Mutating a nanobody against a PemK/MazF family toxin

The target is a type II toxin-antitoxin system PemK/MazF family toxin from Mycobacteriales.

Target sequence: MSFLRGQIYWLDLGYGEKPWIVVSNNSRNRALGSALVARVTTSHKPPLPSIVELDSQDPVVGSVICDDIETIYLDDEPRFGGAVSLESLRRINEALRVALGLTT

Starting nanobody, numbered sequentially along the chain: QVQLQESGGGLVQAGGSLRLSCAASGSSISGYSVGWYRQAPGKQRELVAVIFKEQTNYADSVKGRFTISRDNAKNTVYLQMDSLRPEDTAVYYCNAKHVEKTGEDYWGQGTQVTVSS

Backbone model:
């Protein structure tokens, strides 16, 4: 088993059990048995280009904080939560570029 | 490339059971995260259950009453709904999201489930 980009996993990384969205590429995830993930929160956040509000096509409710990147491992046994919609993933891609200072 | 057709909805009394089917055509759904969503009048569409390979998850409101499963040979995903309540009344939609290919996000037309008290 490996983490696939766009998947949602529930895990407690110090914030209580929260949903995390896999944002790292599939080859890297497979090779390292881990993934880079962005946090989903229901806390109210200012409207920043690095924050993506999920919608009714997504399996979870909240905002994706693309500045808040962590690593999760298969050994953590995170709980599968589905996958984000195509539209949300496109917005997450752009938000990651903003969060990481990428121009193109 | 994938078409989804829901079936198995209908009218049922509270405490009853229904089995919804989501039949896929065009391509195998084995590479997809397949979910059942529902939308009651005046409410937002919400996730009910999701399956990818052997991994499943459920909305809290349906845990222990609903079971999602798939039959790869029939290219079909099922939602077994037991101990139905009036609050389960909604249009139920099947959704398939490809976990590796962007642009592969498909919805069915929906099937009505009505639970009478």
């Amino acid at each position: 088993m490996s983490f696939l980009r766009g998947q949602i996993y529930w895990l407690d990384l110090g914030y209580g059990e929260k949903p995390w969205i896999v944002v790292s590429n599939n080859s890297r995830n497979r090779a390292l048995g881990s993934a880079l993930v962005a946090r989903v929160t229901t806390s109210h956040k200012p409207p920043l280009p690095s924050i993506v509000e999920l919608d009714s096509q997504d399996p979870v409710v909240g905002s994706v904080i693309c500045d808040d990147i962590e690593t999760i491992y298969l050994d953590d046994e995170p709980r599968f939560g589905g996958a984000v919609s195509l539209e949300s993933l496109r917005r997450i891609n752009e938000a990651l570029r903003v969060a990481l200072g990428l121009t193109t | 490339q994938v078409q989804l057709q829901e079936s198995g909805g209908g009218l049922v009394q509270a405490g009853g059971s229904l089995r919804l089917s989501c039949a896929a055509s065009g391509s195998s759904i084995s590479g997809y995260s397949v979910g059942w969503y529902r939308q009651a009048p005046g409410k937002q569409r919400e996730l009910v259950a999701v399956i990818f390979k052997e991994q499943t998850n459920y909305a809290d409101s349906v845990k222990g009453r609903f079971t999602i499963s798939r039959d790869n040979a029939k290219n079909t995903v099922y939602l077994q709904m037991d101990s139905l309540r009036p609050e389960d009344t909604a249009v139920y939609y099947c959704n398939a999201k490809h976990v590796e290919k962007t642009g592969e996000d498909y919805w069915g037309q929906g099937t009505q489930v009505t639970v009478s008290s």

Every structure here is predicted, and every statement about binding is computed from those structures rather than measured.

The first mutant is F52Y, in the nanobody's CDR2, where F52 packs against the target's L4 and F80. Relative to the parent (the best design so far, here the starting sequence), F52Y is predicted to strongly disfavor complex formation. The mutant has no reliable modelled pose. Tyrosine adds only a hydroxyl, which may be awkward beside hydrophobic side chains, but no contacts are available to test that idea.

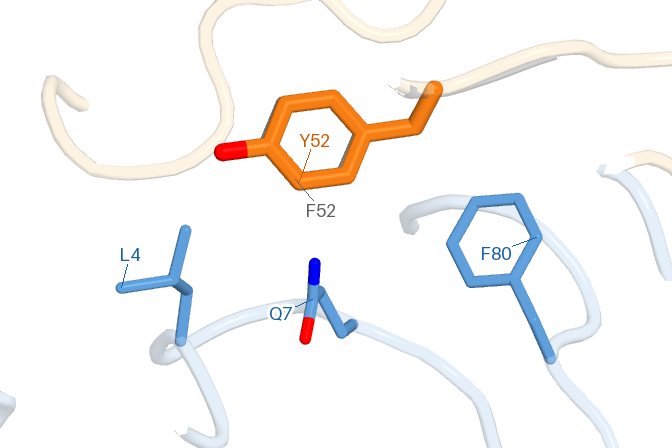
F52Y superimposed on the parent's pose near target residues L4, Q7 and F80, with the old side chain in gray, the new one in orange and the target's residues in blue. Here and below, any dashes link polar atoms that lie close in one sampled model; only those that persist from model to model count as bonds in the text.

F52M replaces the same ring, which rests on the target's L4 and F80, with a flexible hydrophobic chain. The mutation is likely detrimental to binding compared with the parent. M52 still reaches both target residues, so the difference probably lies in the quality of the packing: a flat, rigid ring may fit them better.

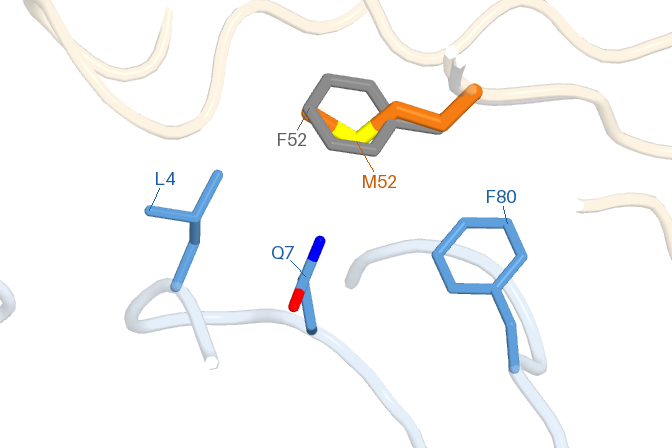
F52M with target residues L4, Q7 and F80.

In CDR3, the nanobody's D105 forms a hydrogen bond to the backbone of the target's L86. With D105N, predicted affinity falls sharply, and the model cannot settle on a binding pose. Asparagine is nearly the same size as aspartate but uncharged, which suggests that the carboxylate itself matters, perhaps as a strong acceptor for the backbone NH.

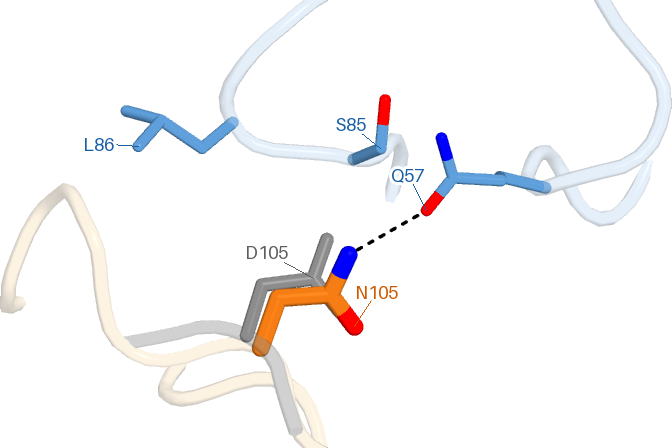
D105N with target residues Q57, S85 and L86.

N57W changes a CDR2 asparagine that hydrogen bonds to the target's R79 and to the backbone of its F80. In the prediction, this mutation heavily disfavors the complex. No dependable pose emerges. A bulky indole is unlikely to reproduce the hydrogen bonds of a small amide, and it may also crowd the site.

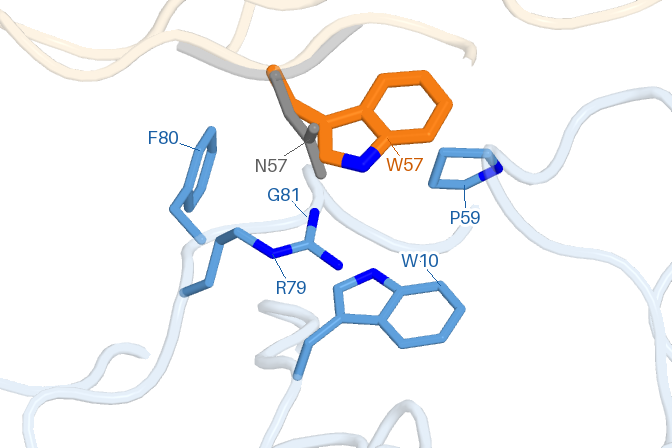
N57W superimposed on the parent's pose near target residues R79, F80 and G81.

S33A removes the hydroxyl from a CDR1 serine that only grazes the target's F80, G82 and A83. The mutation is likely very detrimental to binding, and the resulting pose is uncertain. Such faint contacts do not explain so large an effect, though the serine might help to hold the nanobody's own loops in shape.

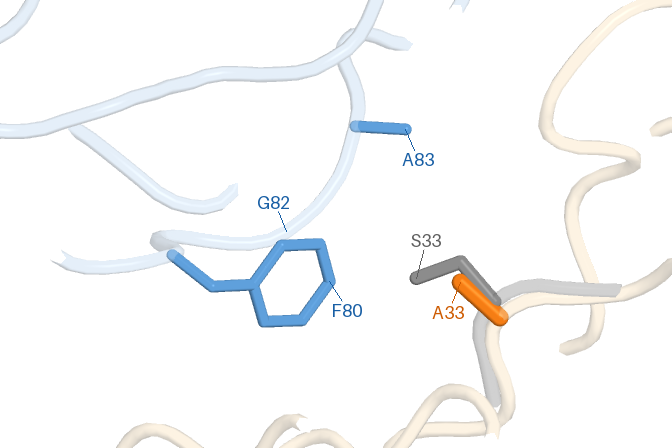
S33A superimposed on the parent's pose near target residues F80, G82 and A83.

The nanobody's I51, in CDR2, makes only marginal contact with the target's F80. When I51L moves the branch point of this side chain, computed affinity drops steeply. The mutant cannot be placed reliably on the target. Again the contacts offer little explanation, but I51 lies between V50 and F52, which both pack on the target, and may help to position them.

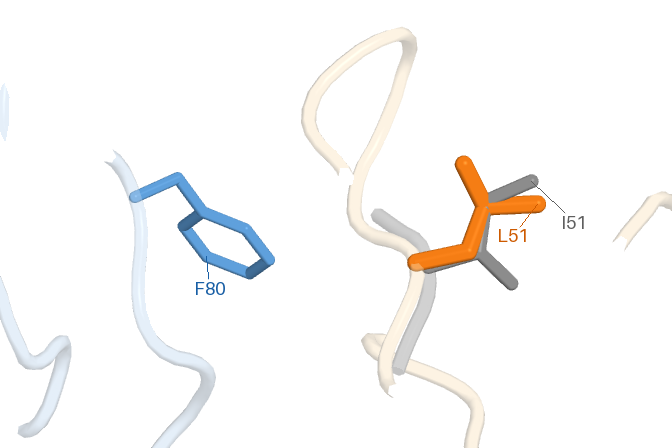
I51L superimposed on the parent's pose near target residue F80.

E100Y puts an aromatic ring in place of a CDR3 glutamate that packs against the target's L4. It seems to leave predicted complex formation about unchanged. The nanobody adopts a different pose, in which Y100 packs on the target's W10 and hydrogen bonds to the backbone of P59. These contacts belong to another arrangement rather than adding to the existing one, and the parent keeps E100.

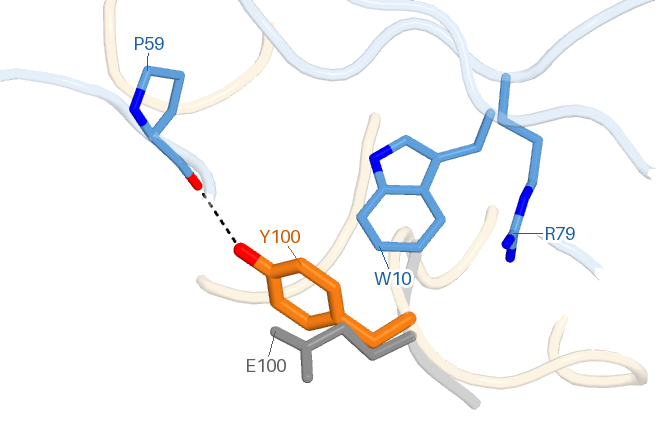
E100Y with target residues W10, P59 and R79, the parent superimposed on the mutant's pose.

D105F exchanges the aspartate that bonds to the target's L86 backbone for a hydrophobic ring. This is likely to harm binding severely, and the prediction yields no trustworthy pose. A nearby leucine might seem to invite a hydrophobic partner, but the parent's bond is to its main chain, and a phenyl ring cannot replace that.

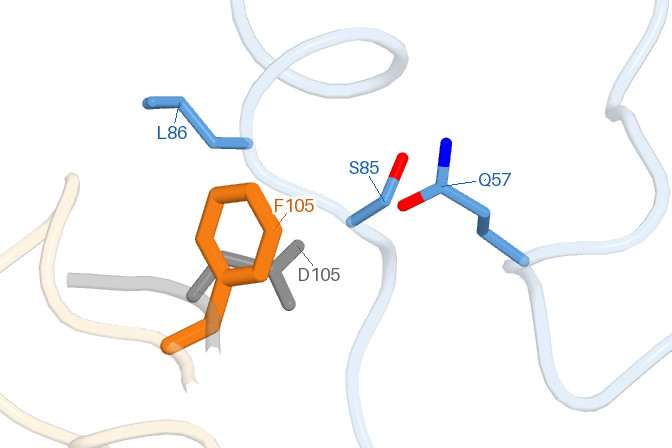
D105F with target residues Q57, S85 and L86.

F52L offers a branched aliphatic side chain where the nanobody's phenylalanine meets the target's L4 and F80. Predicted affinity falls far below the parent's, with no well-defined pose. Together with the methionine result, this suggests that hydrophobicity alone is not enough, and that the reach and flat shape of the ring count.

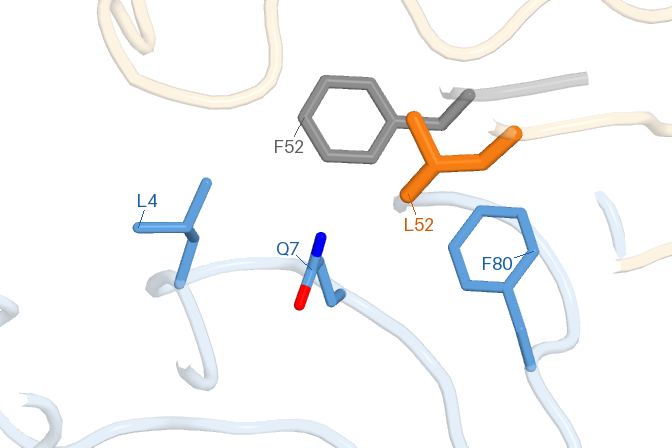
F52L with target residues L4, Q7 and F80.

N57E places a negative charge on the nanobody residue that bonds to the target's R79 and F80 backbone. The mutation is predicted to strongly disfavor complex formation, and its pose is unresolved. A salt bridge to arginine looks attractive on paper, but glutamate is longer than asparagine and cannot donate a hydrogen bond, so it probably misses the original geometry.

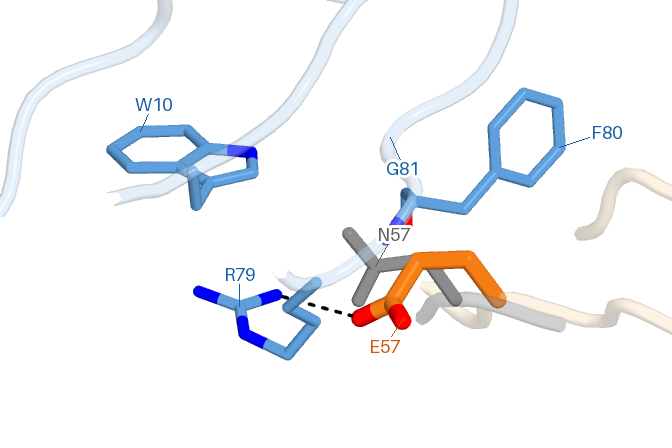
N57E with target residues R79, F80 and G81.

G103W adds a large side chain to CDR3, where glycine makes only slight contact with the target's L86. The mutation is likely beneficial for binding. W103 packs against the target's G6, V84, L86 and L89, plausibly covering a hydrophobic patch that glycine leaves bare. This mutant becomes the parent, so W103 is carried forward.

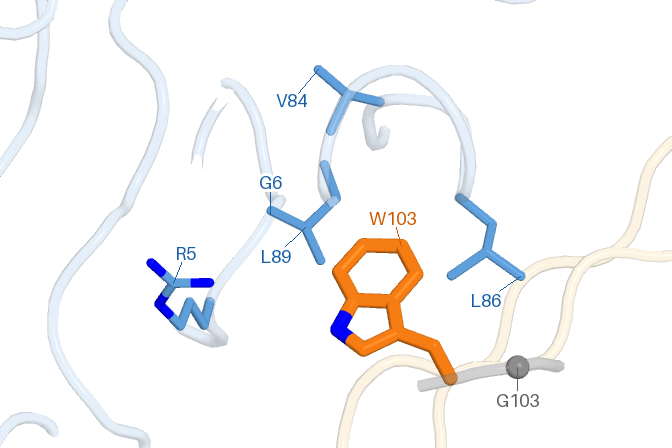
G103W with target residues G6, V84, L86 and L89, the earlier design superimposed on the mutant's pose.

On this parent, the nanobody's D105 still bonds to the target's L86 backbone. D105Y swaps it for tyrosine, and modelled affinity falls a long way. No credible pose is found. Tyrosine can form hydrogen bonds, but its hydroxyl is uncharged and sits at the far end of a ring, probably out of position for this one.

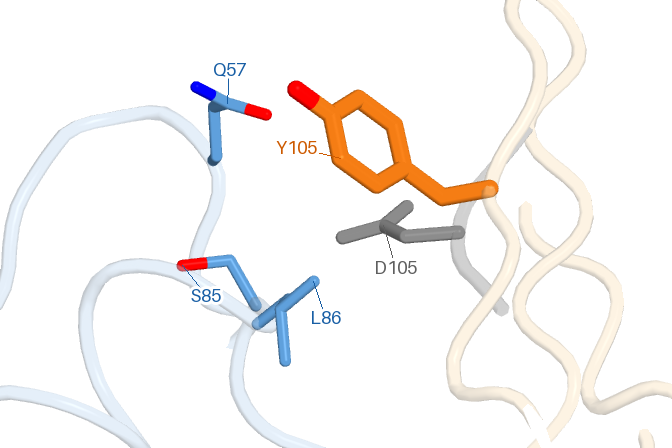
D105Y with target residues Q57, S85 and L86.

D105H tries a smaller polar ring in place of the same aspartate and its bond to the target's L86. Relative to the parent, it seems to disfavor the predicted complex. H105 only brushes the target's Q57, S85 and L86, and the hydrogen bond is gone. This supports the idea that the site needs a short, charged acceptor.

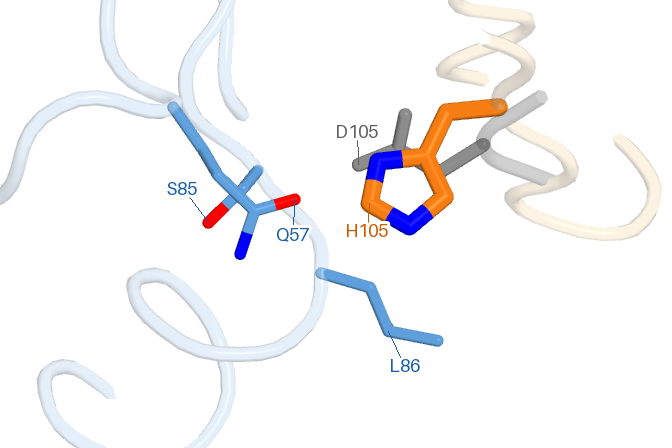
D105H with target residues Q57, S85 and L86.

S33R brings a long, positive side chain to the CDR1 position that lightly contacts the target's F80, G82 and A83. It is likely to be highly detrimental to binding, and the model gives no firm pose. Crowding is possible, but cannot account for the earlier result with alanine. Both suggest some role for the serine that its contacts do not reveal.

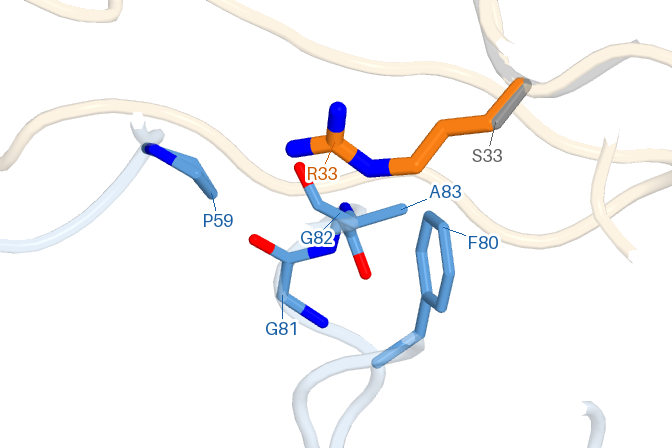
S33R superimposed on the parent's pose near target residues F80, G82 and A83.

F52Y is now made on the parent carrying W103, where F52 still packs on the target's L4 and F80. Predicted affinity holds roughly steady. Y52 keeps both contacts, although the nanobody's Y37 loses its packing on the target's P59. The hydroxyl can therefore be accommodated, and its earlier cost may reflect a more fragile starting interface that lacked W103. With no clear gain, the parent retains F52.

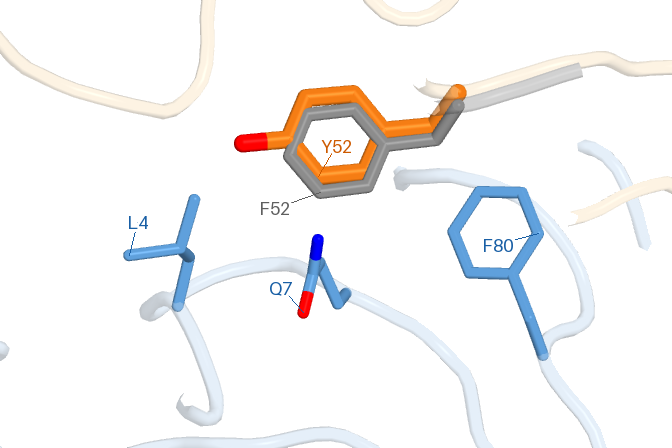
F52Y with target residues L4, Q7 and F80.

K97R alters a CDR3 lysine that, in the current parent, lies against the target's A83, V84 and S85. The mutation is predicted to favor complex formation. R97 preserves that packing and hydrogen bonds to the backbones of the target's Q57 and A83, while the nanobody's Y37 also gains a bond to the Q57 backbone. Arginine keeps the positive charge and spreads its donors over a wider group, which probably lets it bridge carbonyls on two target loops. The parent now carries G103W+K97R.

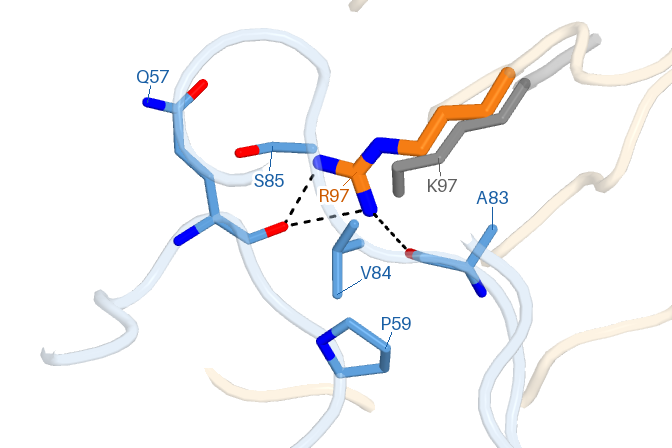
K97R with target residues Q57, A83, V84 and S85.

D105N is made on this parent, whose aspartate keeps its bond to the target's L86 backbone. The mutation is likely very harmful to binding. N105 loses the bond and merely skims the target's Q57, and the nanobody's W103 loses a contact with the target's R5. L86 lies at the start of a helix, where exposed NH groups often favor a negative partner, which could explain why no replacement tried matches aspartate.

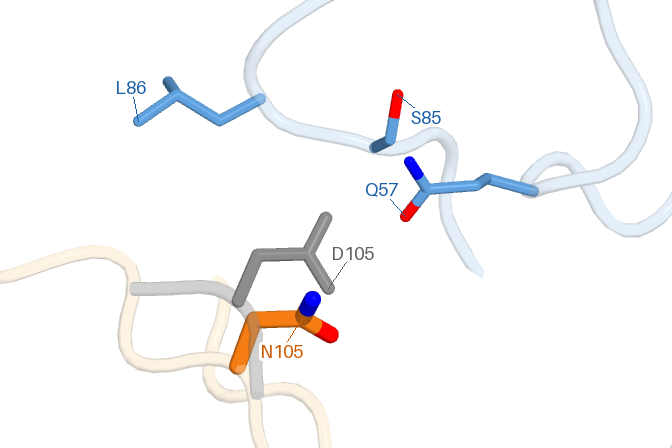
D105N with target residues Q57, S85 and L86.

The nanobody's N57 bonds to the target's R79 and F80 backbone, and in this parent also packs on F80 and G81. With N57T, computed affinity falls. T57 keeps a bond to R79 and the contact with G81, but loses both interactions with F80. The nanobody's K63 no longer sits near the like charge of R79, yet that relief appears insufficient. As with tryptophan and glutamate, the likely problem is that the amide's pattern of hydrogen bonds is not reproduced.

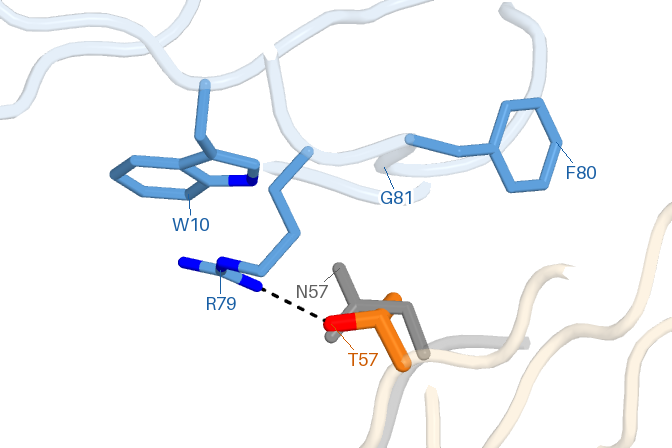
N57T with target residues R79, F80 and G81.

W103Y changes the CDR3 tryptophan, which in the current parent packs against the target's R5, L86 and L89. It seems to favor complex formation in the prediction. Y103 packs on the target's G6, L86 and L89 and hydrogen bonds to the backbone of V84, while the nanobody's D105 gains packing on L86. Tyrosine probably covers the hydrophobic patch as tryptophan does, while adding a well-placed polar anchor. Y103 is kept.

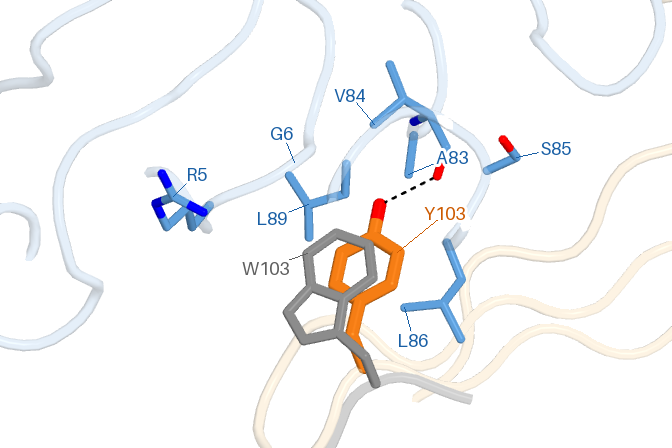
W103Y with target residues G6, V84, L86 and L89.

The best design overall is K97R+G103Y relative to the starting nanobody. Its modelled interface is confident, and it is predicted to bind far better than the start.

Final sequence: QVQLQESGGGLVQAGGSLRLSCAASGSSISGYSVGWYRQAPGKQRELVAVIFKEQTNYADSVKGRFTISRDNAKNTVYLQMDSLRPEDTAVYYCNARHVEKTYEDYWGQGTQVTVSS

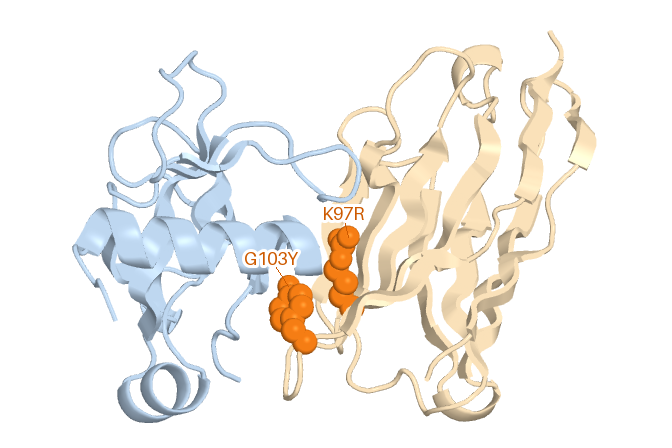
The whole final complex, with the target in pale blue, the nanobody in pale orange and the side chains that differ from the start as orange spheres.

For this target, the predictions favor a binder that pairs aromatic packing with hydrogen bonds to exposed backbone. In CDR3, they favor arginine at 97 to reach the backbones of the target's Q57 and A83, and aspartate at 105 for the backbone of L86. At 103 they favor an aromatic ring over the target's L86 and L89, preferably tyrosine, which also bonds to V84. In CDR2, they favor phenylalanine at 52 against the target's L4 and F80, with tyrosine tolerated on the W103 parent, and asparagine at 57 for R79 and the F80 backbone. The nanobody's Y37, L47, V50, Q55, V99 and W107 supply further contacts, but are untested by mutation.

The predictions argue against uncharged replacements for the nanobody's D105, aliphatic side chains at 52, and bulky, acidic or shorter substitutes for N57. They also favor leaving its S33 and I51 alone, since a residue that hardly meets the target can still be costly to change.